Engineer: What is the target, and where does the binder sit?

Analyst: It is a methyltransferase domain-containing protein from Lactobacillales. A 67-residue minibinder lays its strands against a mostly helical site centred on the target's first helix. All structures and binding effects here are computed, not measured.

Engineer: The target sequence is: MGVTYDILLHYLNKQAEATGESVLEKIDVYGRKKIVDIGCGGGFYSFQFAQMNKFSEVFALDVDERHLEFVKKQSRKKNIPNIFPILITPNQDDLPFKKQEIDLFFLRNVFHDIQRPIKYFSNLSKNLTQQGIVVIVEFLPNTKFVEGRTGHCTAENEIQLIMEKAGFSLKKSFQFLKPKQSFNIYQLK

The starting binder is: DPNVELLGPQIYDEATDTLRDDFRYYDEDNDQWLEVTLVRLSPTSPRIIVSDGKTTLTVDKDGVSLN

The two are predicted to dock like this:
């Protein structure tokens, strides 16, 4: 009843909030009906996507049941009916979506956890609409930050090579999160 | 997030290679603010330290401890 895992998730959402407006400003959410937040954590971006476009469906995917229970609880408290939490297994690449169904896949701070990224994104591409995008925010291997020192990071040029091999081309690149993180938007070739 | 008020900048400890965050957390069930110290040994293995200035409660994946 006292201190719970929820404190950590509220804190993580507070941290995401620090750059949230700047990142969201660069993503064209309007007109995108189905959005997937891969590794949703405490749900900050899922809540933002759902509130920015109330006619969208936002699928909040995570491997941790505690994250999804928190997102469910917060969705009720915030009166956000268009978020759909989905429990997945680690590195699950057969996501429960139809061909050409998803308008936006959002991956923040999760790229480094994907074991077979070329296969993963090749499978993801089958779920994208023709106008769909993949947004990737990822820690850089900068040793000034703990994520860079502990390997919770991926070099931007490595991400670029992987996405090219998986059938994507770079649509936009943003520099304002550097030197801590890269921020890139991909589209189907 | 209205449940969290940061109490200062994030501090990196070179000696232990850890990150420390100090913040207030609003415990809605008990209508009170708690002071929280979060120490992260890695991005995926957080340790939550809650203190009243005399006693420290540590909660992590391995359990609960008092000092």
């Amino acid at each position: 009843m006292g201190v719970t895992y929820d404190i950590l998730l509220h804190y993580l959402n507070k941290q995401a909030e620090a750059t949230g407006e700047s990142v969201l400003e660069k993503i064209d959410v309007y007109g995108r009906k189905k959005i997937v937040d891969i590794g949703c954590g405490g749900g900050f971006y899922s809540f933002q996507f759902a509130q920015m476009n109330k006619f969208s469906e936002v699928f909040a995917l995570d491997v941790d049941e505690r994250h999804l229970e928190f997102v469910k609880k917060q969705s009720r408290k915030k009166n956000i009916p268009n978020i759909f939490p989905i429990l997945i297994t680690p590195n699950q690449d057969d996501l429960p979506f139809k061909k050409q169904e998803i308008d936006l896949f959002f991956l923040r701070n999760v790229f480094h956890d994907i074991q077979r990224p070329i296969k993963y994104f090749s499978n993801l591409s089958k779920n994208l609409t023709q106008q769909g995008i993949v947004v990737i925010v990822e820690f850089l291997p900068n040793t000034k930050f703990v994520e860079g020192r502990t390997g919770h990071c991926t070099a931007e040029n490595e991400i670029q090579l992987i996405m090219e091999k998986a059938g994507f081309s770079l649509k936009k690149s943003f520099q304002f999160l550097k030197p801590k993180q890269s921020f890139n938007i991909y589209q189907l070739k | 997030d209205p449940n969290v008020e940061l109490l200062g900048p994030q501090i990196y400890d070179e000696a232990t290679d850890t990150l420390r965050d100090d913040f207030r957390y609003y415990d809605e069930d008990n209508d009170q603010w708690l002071e929280v110290t979060l120490v992260r040994l890695s991005p995926t293995s957080p340790r939550i330290i809650v203190s009243d200035g005399k006693t420290t409660l540590t909660v992590d994946k391995d359990g609960v401890s008092l000092n």

What's the binding verdict on V4F, Q10H and Y25W?

Analyst: Unfavorable: weaker predicted binding. Binder Val4 originally touches target His10 and Lys14, Tyr25 touches target Ile7 and His10, and Gln10 only grazes the helix. The variant has no reliable placement. Larger rings may crowd the helix, but no mutation can be singled out.

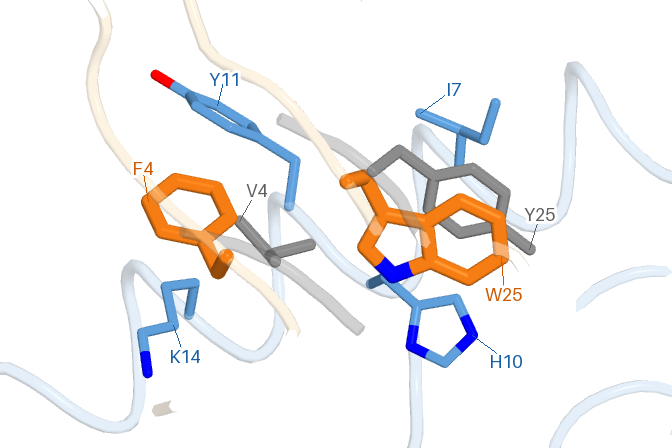
V4F and Y25W near target Ile7, His10, Tyr11 and Lys14, with old side chains gray, new ones orange and target residues blue. Throughout, dashed lines are the polar contacts of just the one model drawn; a bond that most other predictions lack is treated as absent in the text.

Engineer: Does K61F improve recognition of the target?

Analyst: Yes, predicted recognition improves greatly, making this the running best. On the binder's last strand, Lys61 has no lasting contact, whereas Phe61 rests against target Thr4 and Tyr5. Binder Val64 also reaches Tyr5, and Val50 reaches target Ile7. A nonpolar ring probably covers this patch better than a flexible, charged chain.

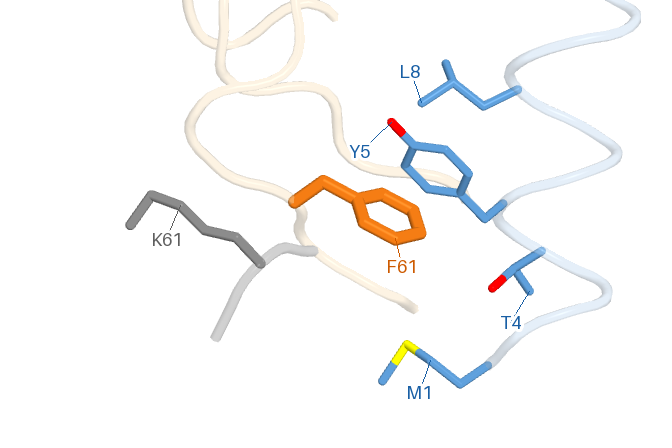
K61F beside target Met1, Thr4, Tyr5 and Leu8.

Engineer: How would you describe the impact of Y12L, F23H and L66R?

Analyst: Strongly negative in the prediction, with no dependable pose. Beforehand, binder Tyr12 skims target Arg149, Phe23 covers target Ile7 and Tyr11, and Leu66 meets target Leu8 and Leu12. Putting polar or charged groups against those hydrophobic residues is a plausible cause.

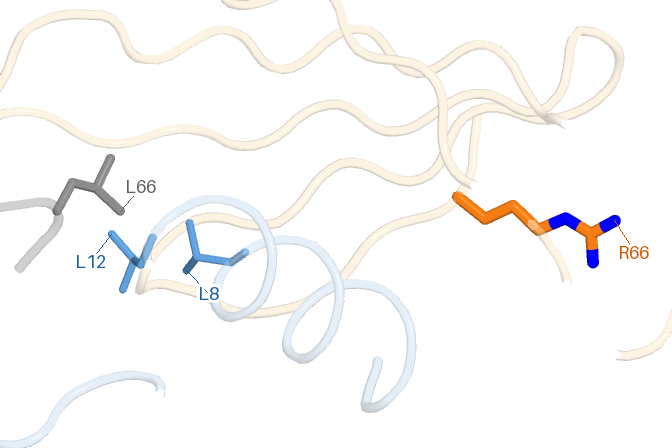
L66R near target Leu8 and Leu12, with the variant overlaid on the earlier pose.

Engineer: What's the verdict on N67S?

Analyst: Indifferent: no real predicted change, so Asn67 stays. At the binder's tail, serine keeps asparagine's backbone hydrogen bond to target Asn109 and its contact with target Phe139. A backbone bond needs no particular side chain, which may explain the tolerance.

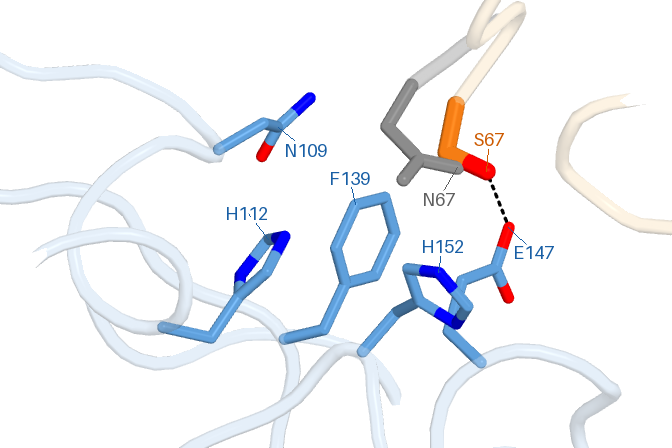
N67S among target Asn109, His112, Phe139, Glu147 and His152.

Engineer: Do V4I, Y25F and I48V improve recognition?

Analyst: No, predicted recognition is essentially unaffected. Each new side chain keeps its predecessor's contacts, while binder Ile4 adds target Tyr11 and Val48 adds target Thr4. Binder Phe25 still covers target Ile7 and His10, suggesting that the tyrosine hydroxyl is dispensable.

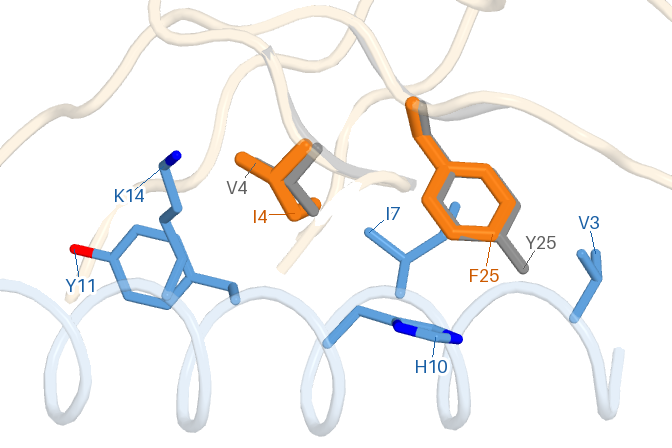
V4I and Y25F near target Val3, Ile7, His10, Tyr11 and Lys14.

Engineer: What is the impact of V36L?

Analyst: Negative, the prediction says. On the binder's fourth strand, leucine touches target Ile7 as valine does, but the binder shifts. Its Val50 loses Ile7, and its Leu38 loses target Leu8. The longer side chain may fit poorly where valine already fills the space.

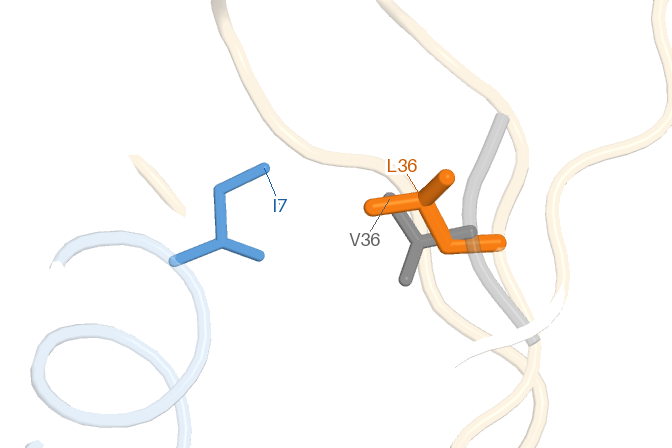
V36L beside target Ile7.

Engineer: What's the verdict on L6M, Y25K and F61Y?

Analyst: Very unfavorable: much weaker predicted binding, with no trustworthy placement. In the running best, binder Leu6 meets target Lys14, Tyr25 covers target Ile7 and His10, and Phe61 covers target Thr4 and Tyr5. Added charge and polarity at the two aromatic positions could both hurt.

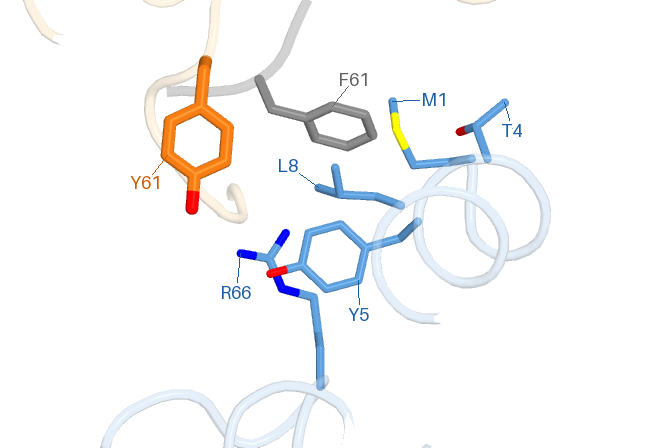
F61Y near target Met1, Thr4, Tyr5, Leu8 and Arg66, with the variant overlaid on the earlier pose.

Engineer: Do L6I, E28W and L38V improve recognition?

Analyst: No, it is predicted to stay about level. Binder Ile6 retains target Lys14, and the shorter Val38 keeps target Tyr11 but loses Leu8. Replacing binder Glu28 removes a salt bridge to target Lys77, so that charge pair appears nonessential.

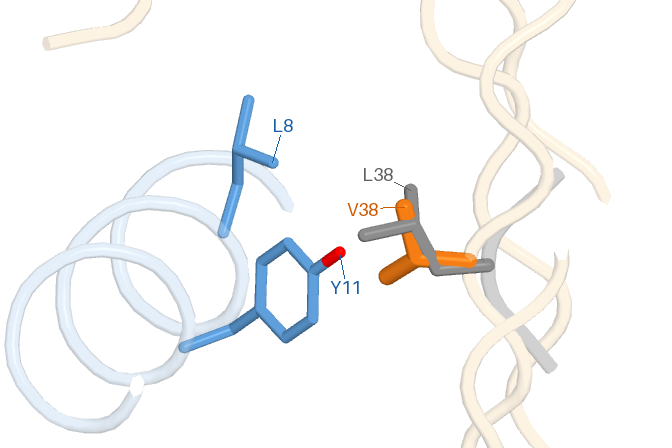
L38V beside target Leu8 and Tyr11.

Engineer: How would you describe the impact of N3H, V4T and I48V?

Analyst: Negative for predicted binding. Binder His3 retains target His10. Binder Thr4 loses His10 but makes a backbone hydrogen bond with target Lys14, and Val48 loses target Leu8. The pose moves, breaking binder Asp17's salt bridge to target Arg149. I48V also appears in a neutral variant, so suspicion leans toward the other mutations.

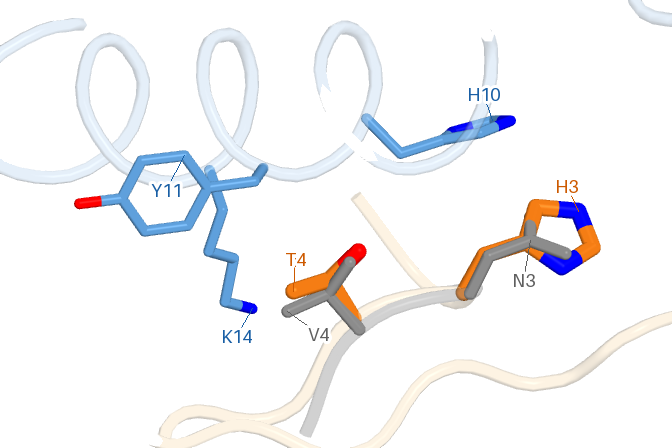
V4T and N3H near target His10, Tyr11 and Lys14.

Engineer: What's the verdict on D21G, Y25F and N67M?

Analyst: Very unfavorable: predicted binding is far weaker, and the pose is unresolved. Glycine removes the side chain through which binder Asp21 hydrogen-bonds to target Tyr11, and may loosen the strand. Methionine could also disturb the tail near target Asn109. Y25F, tolerated earlier, is less suspect.

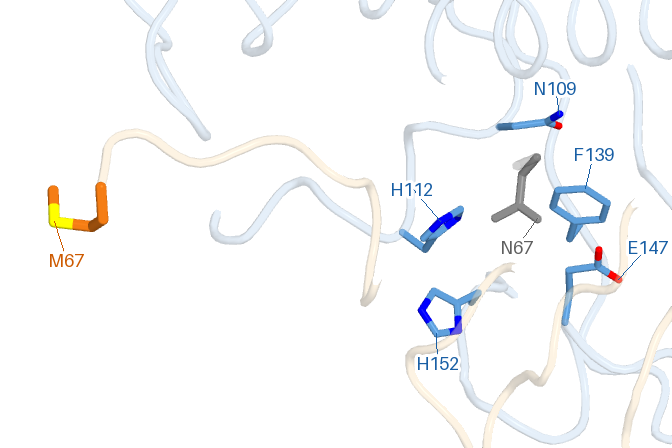
N67M near target Asn109, His112, Phe139, Glu147 and His152, with the variant overlaid on the earlier pose.

Engineer: Do V50P, L57F and V59A improve recognition?

Analyst: No, predicted recognition worsens sharply. Binder Phe57 gains a hold on target Thr4 and Ile7, but Pro50 loses Ile7, Ala59 loses target Met1 and Thr4, and the binder shifts. Proline lacks the backbone NH used in strand pairing, so it may distort the sheet.

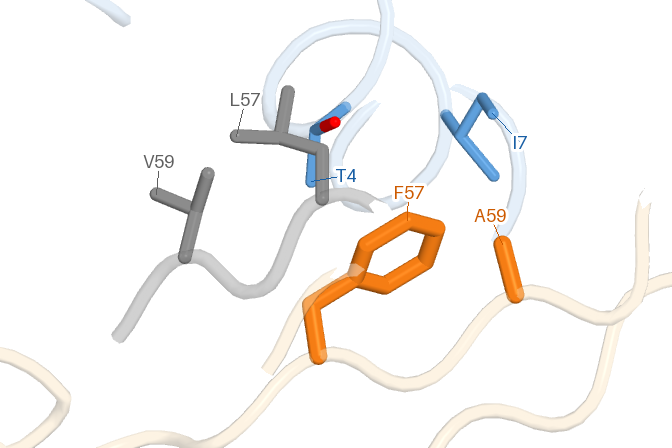
L57F and V59A near target Thr4 and Ile7, with the old binder overlaid on the new pose.

Engineer: What is the impact of L19W, F23I and L38V?

Analyst: Negligible, as predicted. Binder Trp19 only brushes target Val146, much like leucine, and also skims Arg149. Binder Ile23 and Val38 give up target Ile7 and Leu8 respectively, but both keep target Tyr11. Smaller hydrophobic side chains seem adequate here.

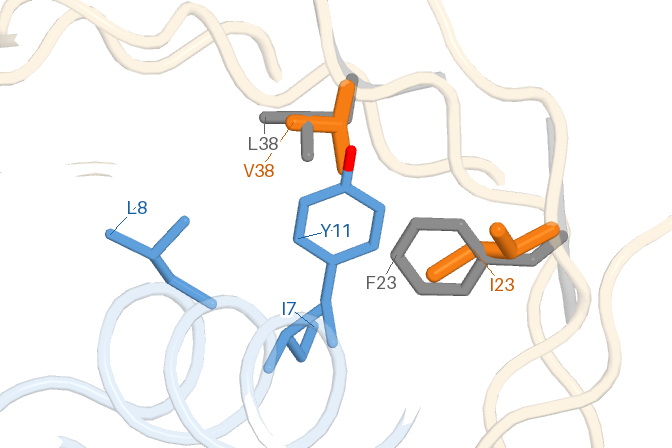
F23I and L38V beside target Ile7, Leu8 and Tyr11.

Engineer: What's the verdict on A15E, N30D and F61Y?

Analyst: Unfavorable: weaker modelled binding. Binder position 15 remains without a stable contact, and Asp30 gains a hydrogen bond to target Met1's backbone. Binder Tyr61 loses target Thr4 and Tyr5 as the pose shifts. Its hydroxyl may be awkward to bury, though F61Y never appears alone.

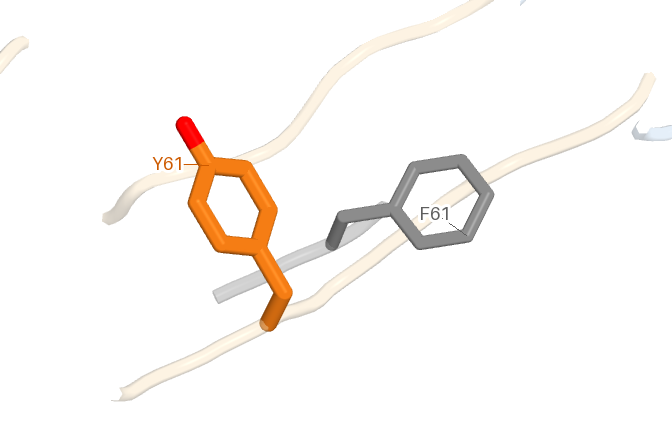
F61Y, with the old binder overlaid on the new pose and no target residue near enough to draw.

Engineer: Do F23L, E28D and F61K improve recognition?

Analyst: No, predicted recognition is far worse. Binder Leu23 keeps target Tyr11 but loses Ile7, and Asp28 preserves the salt bridge to target Lys77. Restoring binder Lys61 gives up target Thr4 and Tyr5. That reversal is the likeliest cause, given the effect of K61F alone.

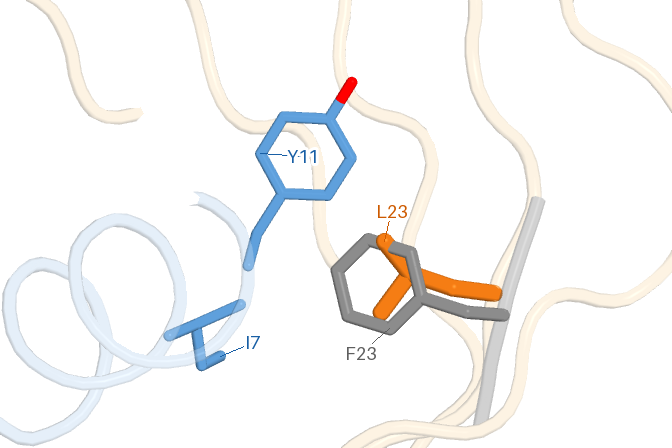
F23L beside target Ile7 and Tyr11.

Engineer: How would you describe the impact of L6Y, Y12F and L57K?

Analyst: Positive for predicted binding, and this becomes the running best. Binder Tyr6 keeps leucine's contact with target Lys14 and adds a hydrogen bond to target Gln15, suiting this polar stretch. Binder Phe12 settles against target Arg149, which tyrosine only skims. Binder Lys57 meets target Met1, whereas leucine just grazes target Thr4. The credit belongs to the combination.

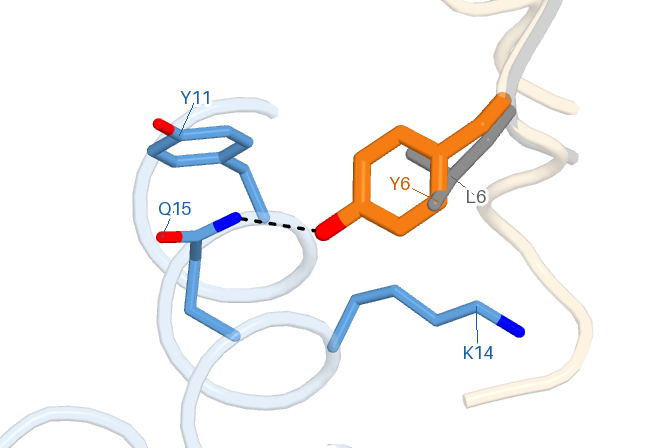
L6Y beside target Tyr11, Lys14 and Gln15.

Engineer: What's the verdict on S65I?

Analyst: Very unfavorable: much weaker predicted binding. In the binder's final loop, Ser65 lightly touches target Leu12 and His67, while isoleucine finds no steady partner. Binder Arg40 loses its hydrogen bond to target Tyr11, and Phe61 trades target Thr4 for Leu8. Branching may reshape the loop, but serine's slight contacts don't explain so large a drop.

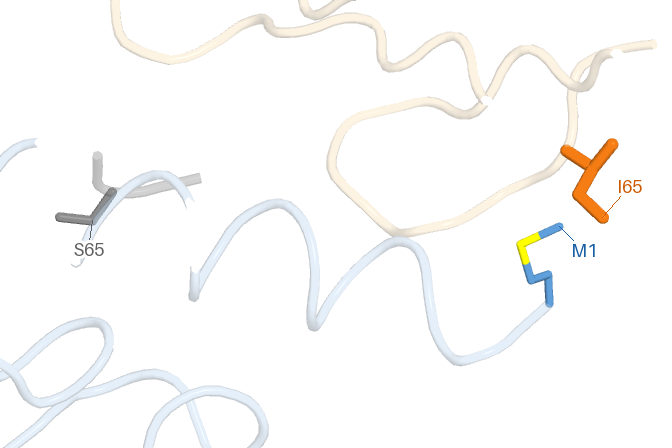
S65I with target Met1, showing the old binder overlaid on the new pose.

Engineer: Which design is best overall?

Analyst: The one carrying K61F, L6Y, Y12F and L57K, predicted to bind far better than the start. Its sequence is: DPNVEYLGPQIFDEATDTLRDDFRYYDEDNDQWLEVTLVRLSPTSPRIIVSDGKTTKTVDFDGVSLN

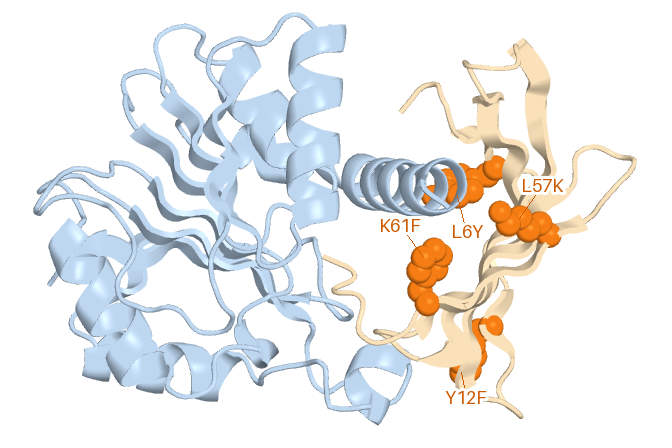
The final complex, with the target pale blue, the binder pale orange and changed side chains as orange spheres.

Engineer: So what does this target want from a binder?

Analyst: The predictions favor hydrophobic cover along its first helix, most clearly binder Phe61 against target Thr4 and Tyr5. Target Ile7, Leu8 and Tyr11 suit nonpolar side chains at binder positions 23, 25, 36, 38, 48, 50 and 66. Several tolerate modest changes, but position 36 prefers valine to leucine.

Alongside that cover, the best design has binder Asp21 and Arg40 hydrogen-bonding to target Tyr11. The predictions also favor binder Tyr6, Phe12 and Lys57 together, facing target Gln15, Arg149 and Met1.

They argue against lysine at binder position 61 and isoleucine at 65. Less certainly, since these come in combinations, they discourage tyrosine at 61, charges against the hydrophobic patch, bulkier rings at 4 and 25, and glycine or proline in the contacting strands.